# A nanobody against a YciI-like protein from Salegentibacter

Target sequence (possibly one domain of the protein): MNYFILKYSLIPTYMEERGKYRDEHLKLAKDYAERGLLVIGGALADPADEAILVFKTESEKEVAEFARKDPYVQNGLIAKTEIRKWNVVIGNCFEG

Starting nanobody: QVQLQESGGGLVQAGGSLRLSCAASGITSSDKVWAWYRQTPGKQRERIAIINLDGKIRYVDSVKGRFTISRDDAKNTMYLQMNSLIPEDTAVYYCNLLQFTVRGSDNFWGRGTQVTVSS

Here is the predicted structure of the unmutated complex.
């Protein structure tokens, strides 16, 4: 099991457009969180121009699958996604 | 960088037909989702036709049976055949490409092409 960061670059109208897809998006995120795959996620504030999601998965493929299924991505609210492996060293959510 | 260029828009009589094209350059992955959107002033963009990763095609009800989306992978080009046009089809039509890799995805848009259907 490894840690990965999924970063979304949000389109400028993201806050206005997300409402149509928010319930489906949160359902997907909750499913991954309940399976122990999505550790924490949220959008940055002031401005809300990026979202950061932290995953604990065997590979980046599971993270890519989340993004492929995400209604925010599928419906054009996300200009770009980036997936990076994260070498986690310290934190309260980490049992090293 | 991926660039998209729409063509084929214009003015057409009700009942007529148009064929839109979207040529893509700079594609680096075979994992792509192609879509056509349209937008009237003051409204959100509407996705009207899509070819998913597995090749499955879907349409919104308002265009089903009248519009046909297709692609030519060798030319990196998507098409929208629009038949039996009605004034309500008047909009700016946008080409959309979502390209996936293992390290992420990118969502690209064309500049749009105007379609105007006169009564």

The site on the YciI-like protein comprised a target strand (A79 to I83), helical residues including E60, R68 and V73 to N75, and a neighbouring patch around E17 and Y21. The nanobody's CDR3 ran along the strand, while CDR1 and CDR2 touched target R68. Numbering is sequential along each chain, not by an antibody scheme.

All structures and outcomes were computed, not measured, and every verdict on binding rests on a predicted score for the interface. Each step mutated the baseline, the best design up to that point.

## CDR3 along the target strand

Step 1 combined D31→Y and S105→A. In CDR1, D31 had formed a salt bridge with target R68, and in CDR3, S105 had hydrogen-bonded to target T81. The variant was inferior by the score and could not be placed reliably. Losing both a charge partner and a hydroxyl may have loosened the interface.

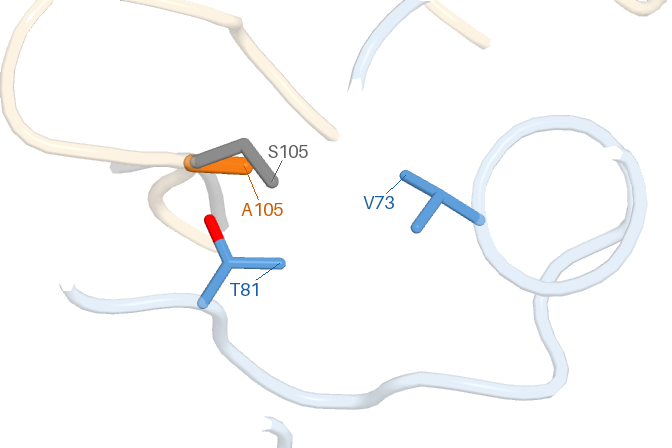
S105→A near target V73 and T81, with the old side chain gray, the new one orange and target residues blue. Here and below, any dashes link polar atoms that lie close in one sampled model; only those that persist from model to model count as bonds in the text.

Step 2 made S105→P and D106→F, replacing the partner of target T81 and an aspartate that lay against target K80. By the score this was inferior, and no dependable pose emerged. Proline lacks the backbone NH used in strand pairing, a plausible cause, although an acid beside a lysine was lost too.

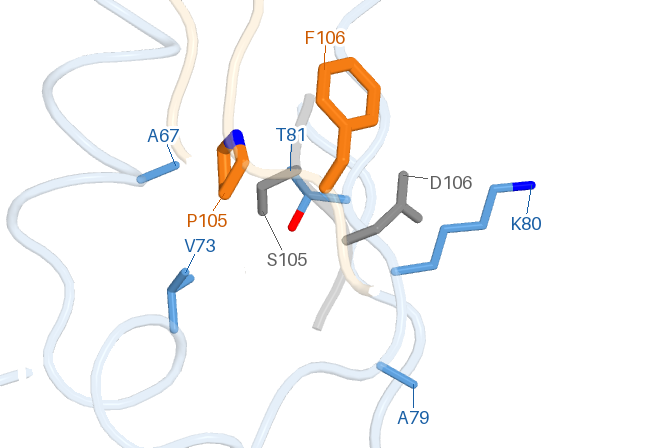
S105→P and D106→F with target A79, K80 and T81.

In step 3, R103→H and N107→D altered residues whose backbones had paired with target I83 and A79, respectively. The pair scored as inferior, with an uncertain binding mode. Backbone bonds could in principle have survived either mutation, so the side chains, or the shift toward negative charge, probably mattered.

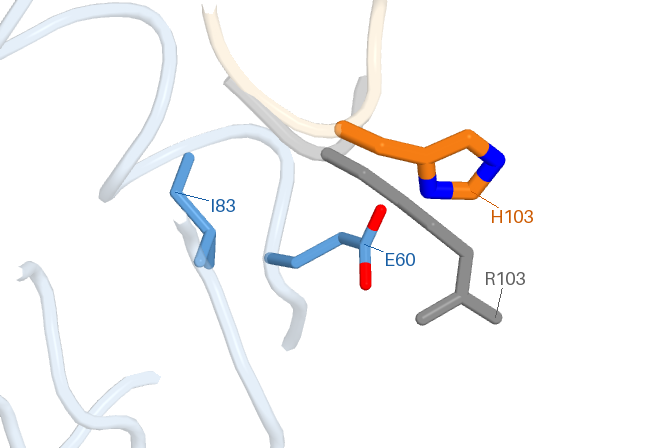
R103→H with target E60 and I83.

## CDR2 and CDR3 around target R68 to N75

Step 4 was the single mutation L53→A, shortening a CDR2 leucine that had rested on target R68. The score rated it superior, and it became the baseline. The backbone of A53 hydrogen-bonded to target Q74, and binder R58 gained a hydrogen bond to target N75. The smaller side chain apparently let CDR2 settle differently.

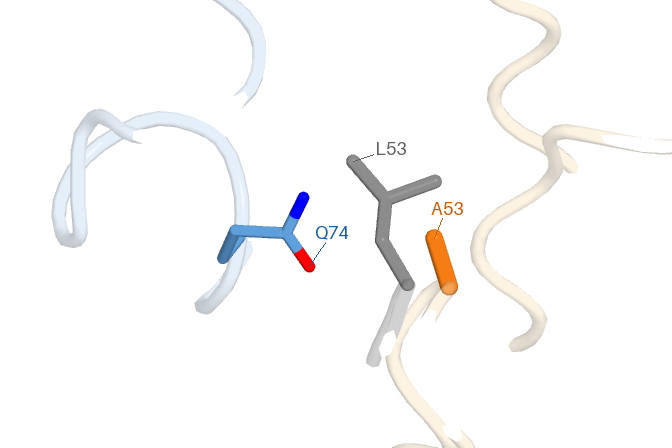
L53→A near target Q74, with the old binder laid onto the new pose.

Step 5 paired G104→D with N107→Y in CDR3. G104 had only grazed target T81 and I83, whereas N107 had hydrogen-bonded to the backbone of target I78 and A79. The result was far inferior by the score and had no trustworthy pose. Tyrosine probably could not reproduce the short amide's bonds, though the two mutations were not separated.

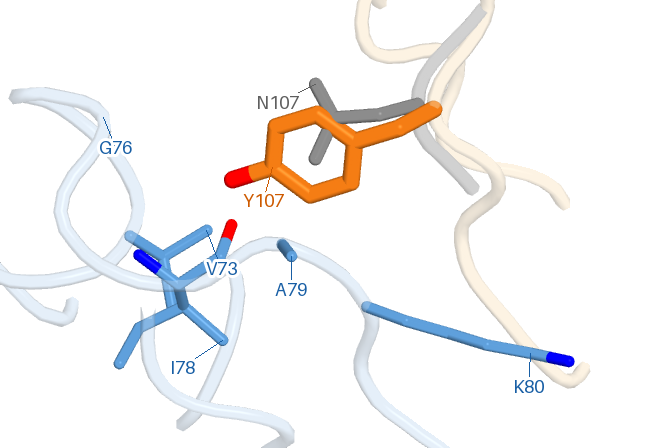
N107→Y laid onto the earlier design's pose, with target I78, A79 and K80.

Step 6 introduced F100→N and G104→N. F100 had packed against target R68 and V73, and G104 had lightly touched the strand. This also scored far inferior, with no reliable placement. A small polar amide would cover valine and the aliphatic stem of arginine poorly, which may account for part of the loss.

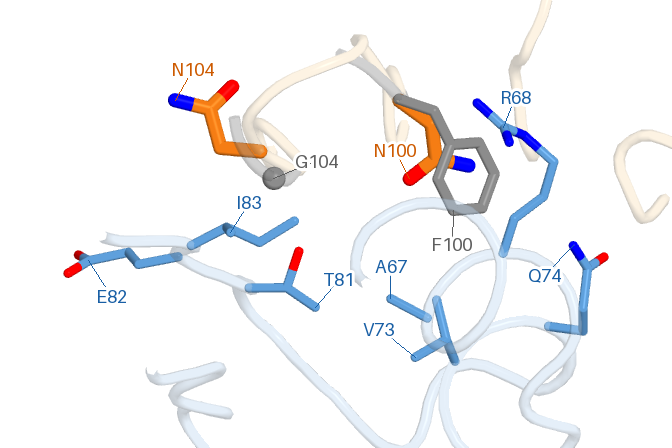
F100→N and G104→N laid onto the earlier design's pose, with target R68, V73, T81 and I83.

Step 7 tried R58→I and F100→H. R58 had lain against target Y21 and bonded to target N75, while F100 had covered target R68 and V73. The score judged the variant inferior. I58 made no lasting contact, H100 kept only R68, and binder R47, I50 and A53 lost contacts with target Q74 to G76. Histidine may have been too polar for V73, but the contribution of I58 was unresolved.

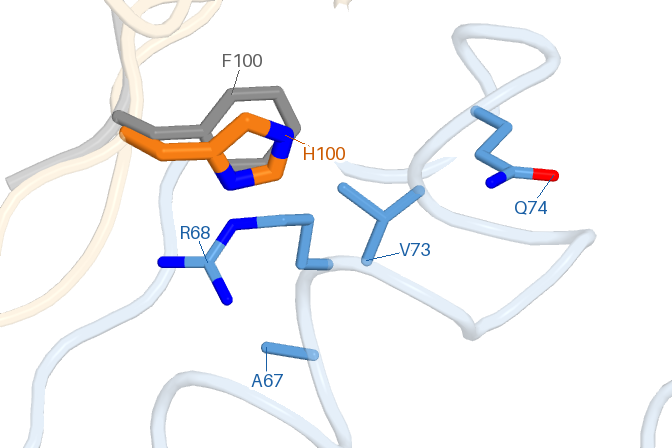
F100→H with target R68, V73 and Q74.

Step 8 made D54→L, at a CDR2 position with no steady contact, and F100→L, again over target R68 and V73. The combination was superior by the score and was carried forward. L54 packed against target Q74, and binder N52 bonded to that residue's backbone. L100 stayed hydrophobic but only brushed the target, so the new CDR2 contacts were a plausible, unproven source of the gain.

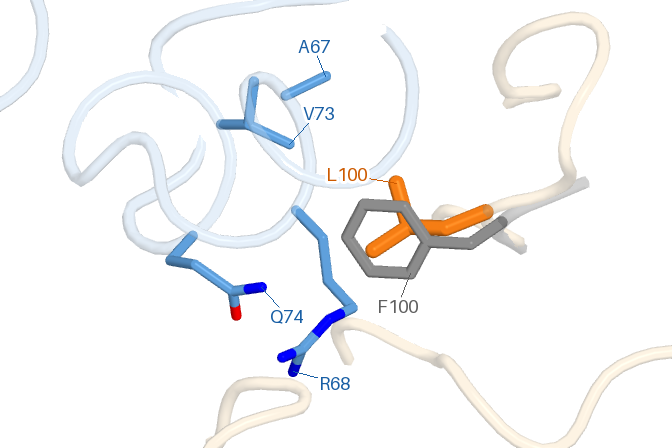
F100→L with target R68, V73 and Q74.

## The ends of the strand and target E60

Step 9 brought L98→F and V102→R into CDR3. L98 had just reached target V73, I78 and A79, and V102 had skimmed target E60, K61, A64 and I83. The variant scored as superior and replaced the baseline. F98 packed onto target V73 and A79, and both R102 and binder R103 formed salt bridges with target E60. Binder L100 settled onto target A67 and V73, although S105 lost one bond to target T81. Fuller hydrophobic packing and charge pairing could both have helped.

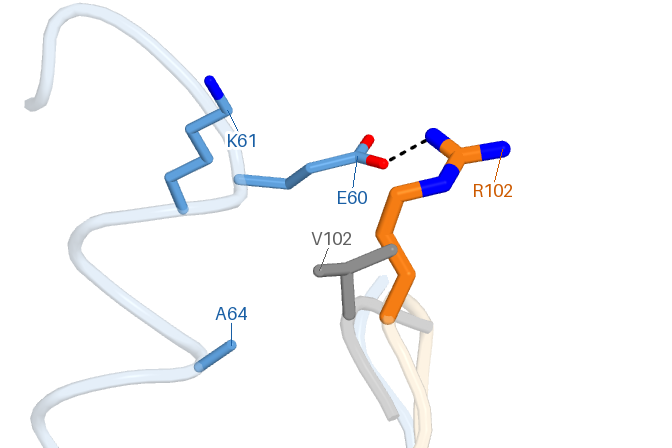
V102→R with target E60, K61 and A64.

Step 10 combined A53→L with N107→Y. A53 had bonded through its backbone to target Q74, and N107 had bonded to the backbone of target A79. By the score, the design was inferior. L53 packed on target R68 and Q74 and formed a backbone bond with the latter, while binder N52 moved from target Q74 to N75. Y107 lay against target A79 without a hydrogen bond, making it the likelier liability.

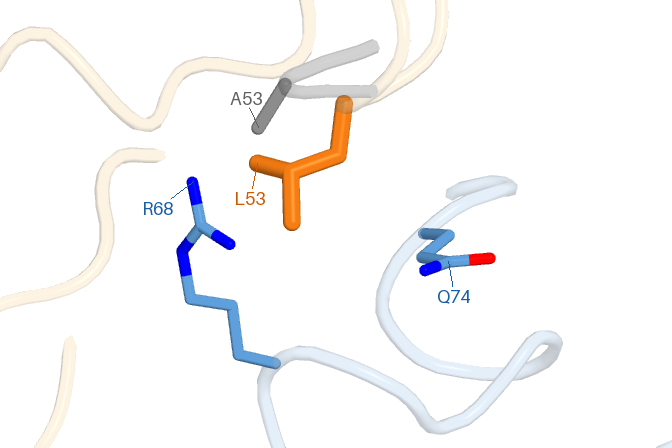
A53→L with target R68 and Q74.

Step 11 repeated G104→D and N107→Y on the newer baseline, where G104 had a backbone bond to target T81 and N107 still held target A79. The outcome was far inferior by the score. D104 merely brushed target T81 and E82, and Y107 again offered only packing. Losing both bonds to the strand probably outweighed the gains, which included a salt bridge from binder R58 to target E24.

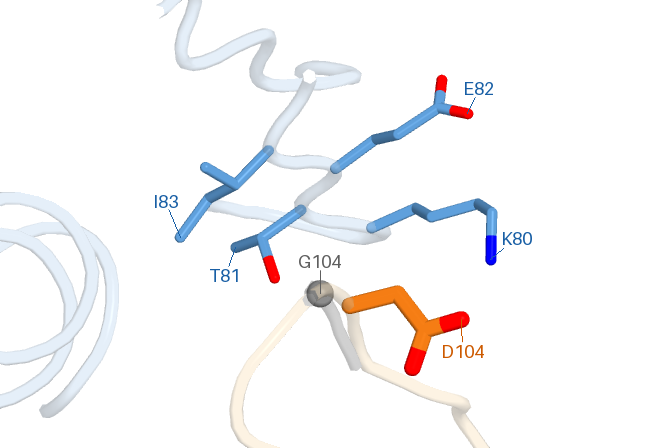
G104→D with target T81, E82 and I83.

## CDR2 at target Q74

Step 12 paired A53→L, at the backbone contact with target Q74, with T101→R, at a CDR3 position without a steady partner. The score ranked this superior, and both mutations were kept. L53 packed on target Q74 and paired with its backbone, binder N52 again shifted to target N75, and binder R103 packed against target E60. R101 found no lasting partner, so the contacts did not explain any role it had. The contrast with step 10 cast further suspicion on Y107, and the contrast with step 4 suggested that the preferred size at position 53 depended on its surroundings.

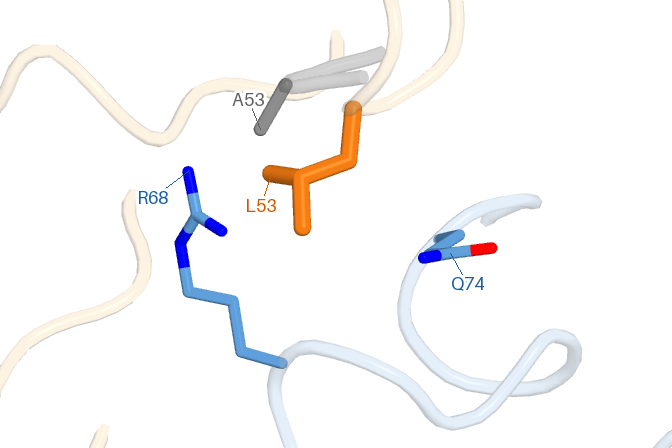
A53→L beside target R68 and Q74.

## The middle of CDR3 and the target Y21 patch

Step 13 made G104→D and S105→T, changing two neighbours that had both hydrogen-bonded to target T81. The variant was far inferior by the score, and its pose was unresolved. Threonine retained a hydroxyl, but its extra methyl, next to a newly added aspartate, may have disturbed the close fit to the strand.

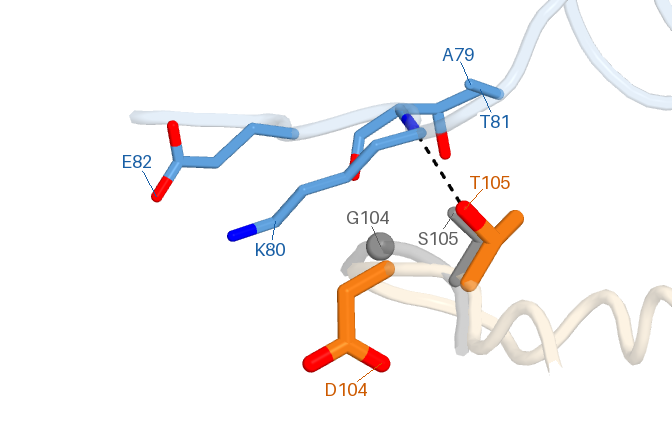
S105→T and G104→D with target K80, T81 and E82.

Step 14 introduced L100→P and G104→L. L100 had covered target R68 and V73, and the backbone of G104 had bonded to target T81. The score put the variant far inferior to the baseline. P100 had no steady contact, L104 lay against target K80 and E82 without the T81 bond, and binder R102 lost its salt bridge to target E60. Proline probably both uncovered the hydrophobic patch and constrained the loop, though L104 may have shared the blame.

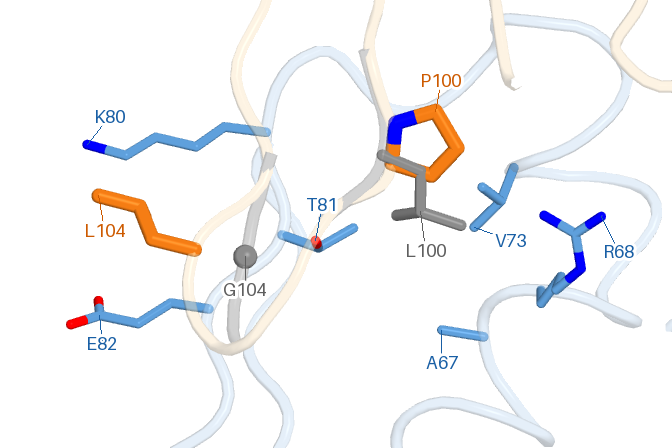
G104→L and L100→P with target R68, V73, K80 and E82.

Step 15 tried R102→I and S105→E. R102 had formed a salt bridge with target E60 while lying against the like-charged target K61, and S105 had been bonded to target T81. This scored far inferior. I102 only packed on target E60, and E105 lost steady contact. Binder D106 took over bonding to target T81, while R103 and G104 lost their backbone bonds, suggesting that CDR3 had slipped out of register.

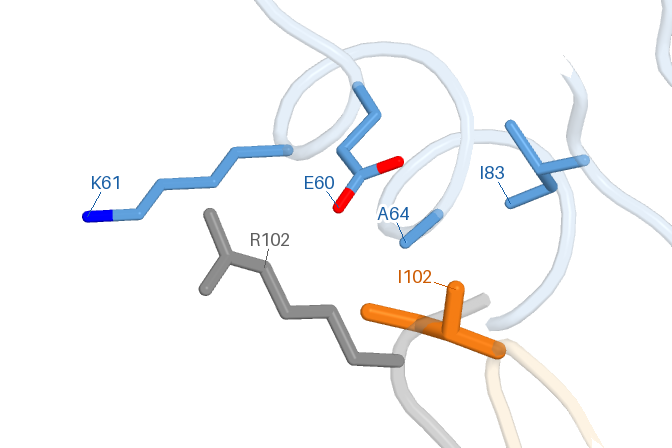
R102→I with target E60, K61 and I83.

Step 16 combined R58→N and G104→D. R58 had touched target Y21 and bonded to target N75, and G104 had bonded to target T81. The design was superior by the score and became the baseline. N58 only grazed target K20 and Y21, D104 only grazed target T81 and E82, and binder S105 exchanged a backbone bond to T81 for a side-chain one. These contacts did not explain the gain. D104 was evidently tolerable here, with S105 and N107 intact.

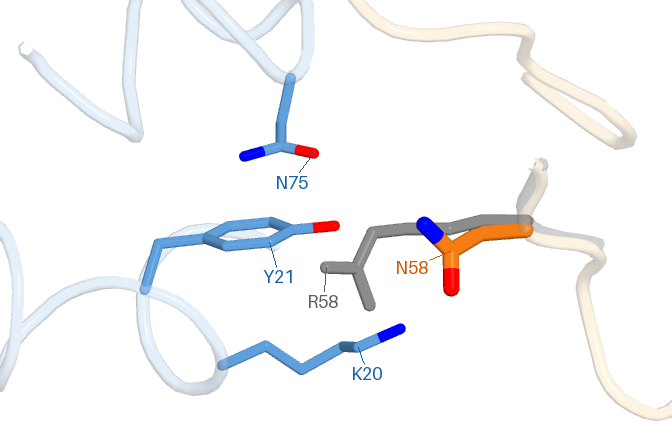
R58→N with target K20, Y21 and N75.

## The whole interface

The design from step 16 was the best overall, far superior to the start by the score and with a confidently predicted interface. It carried D54→L, R58→N, L98→F, F100→L, T101→R, V102→R and G104→D, with position 53 back at leucine.

Final nanobody: QVQLQESGGGLVQAGGSLRLSCAASGITSSDKVWAWYRQTPGKQRERIAIINLLGKINYVDSVKGRFTISRDDAKNTMYLQMNSLIPEDTAVYYCNLFQLRRRDSDNFWGRGTQVTVSS

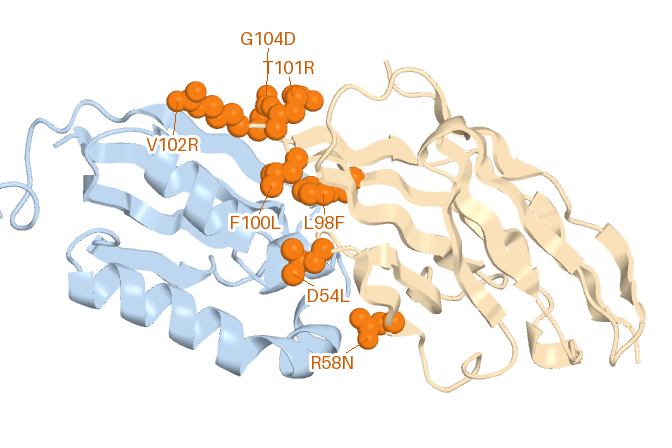
The final complex, with the target pale blue, the binder pale orange and side chains that differed from the start as orange spheres.

The predictions favored a CDR3 paired with the target strand: R103 with target I83, S105 with target T81 and N107 with target A79. Every variant that replaced the small polar side chain at 105 or 107 was inferior, although each also carried another mutation. Position 104 accepted glycine or, in the right setting, aspartate.

Around the strand, they favored hydrophobic F98 and L100 over target V73, arginines at 102 and 103 near target E60, and acidic D31 against target R68. In the final model R103 held the E60 salt bridge, while R102 lay against target K61. In CDR2, leucines at 53 and 54 covered target Q74 and N52 bonded to target N75, while framework R47 paired with target E17.

The predictions argued against polar residues or proline at 100, tyrosine at 107, and changes at 105 that could disturb the strand pairing.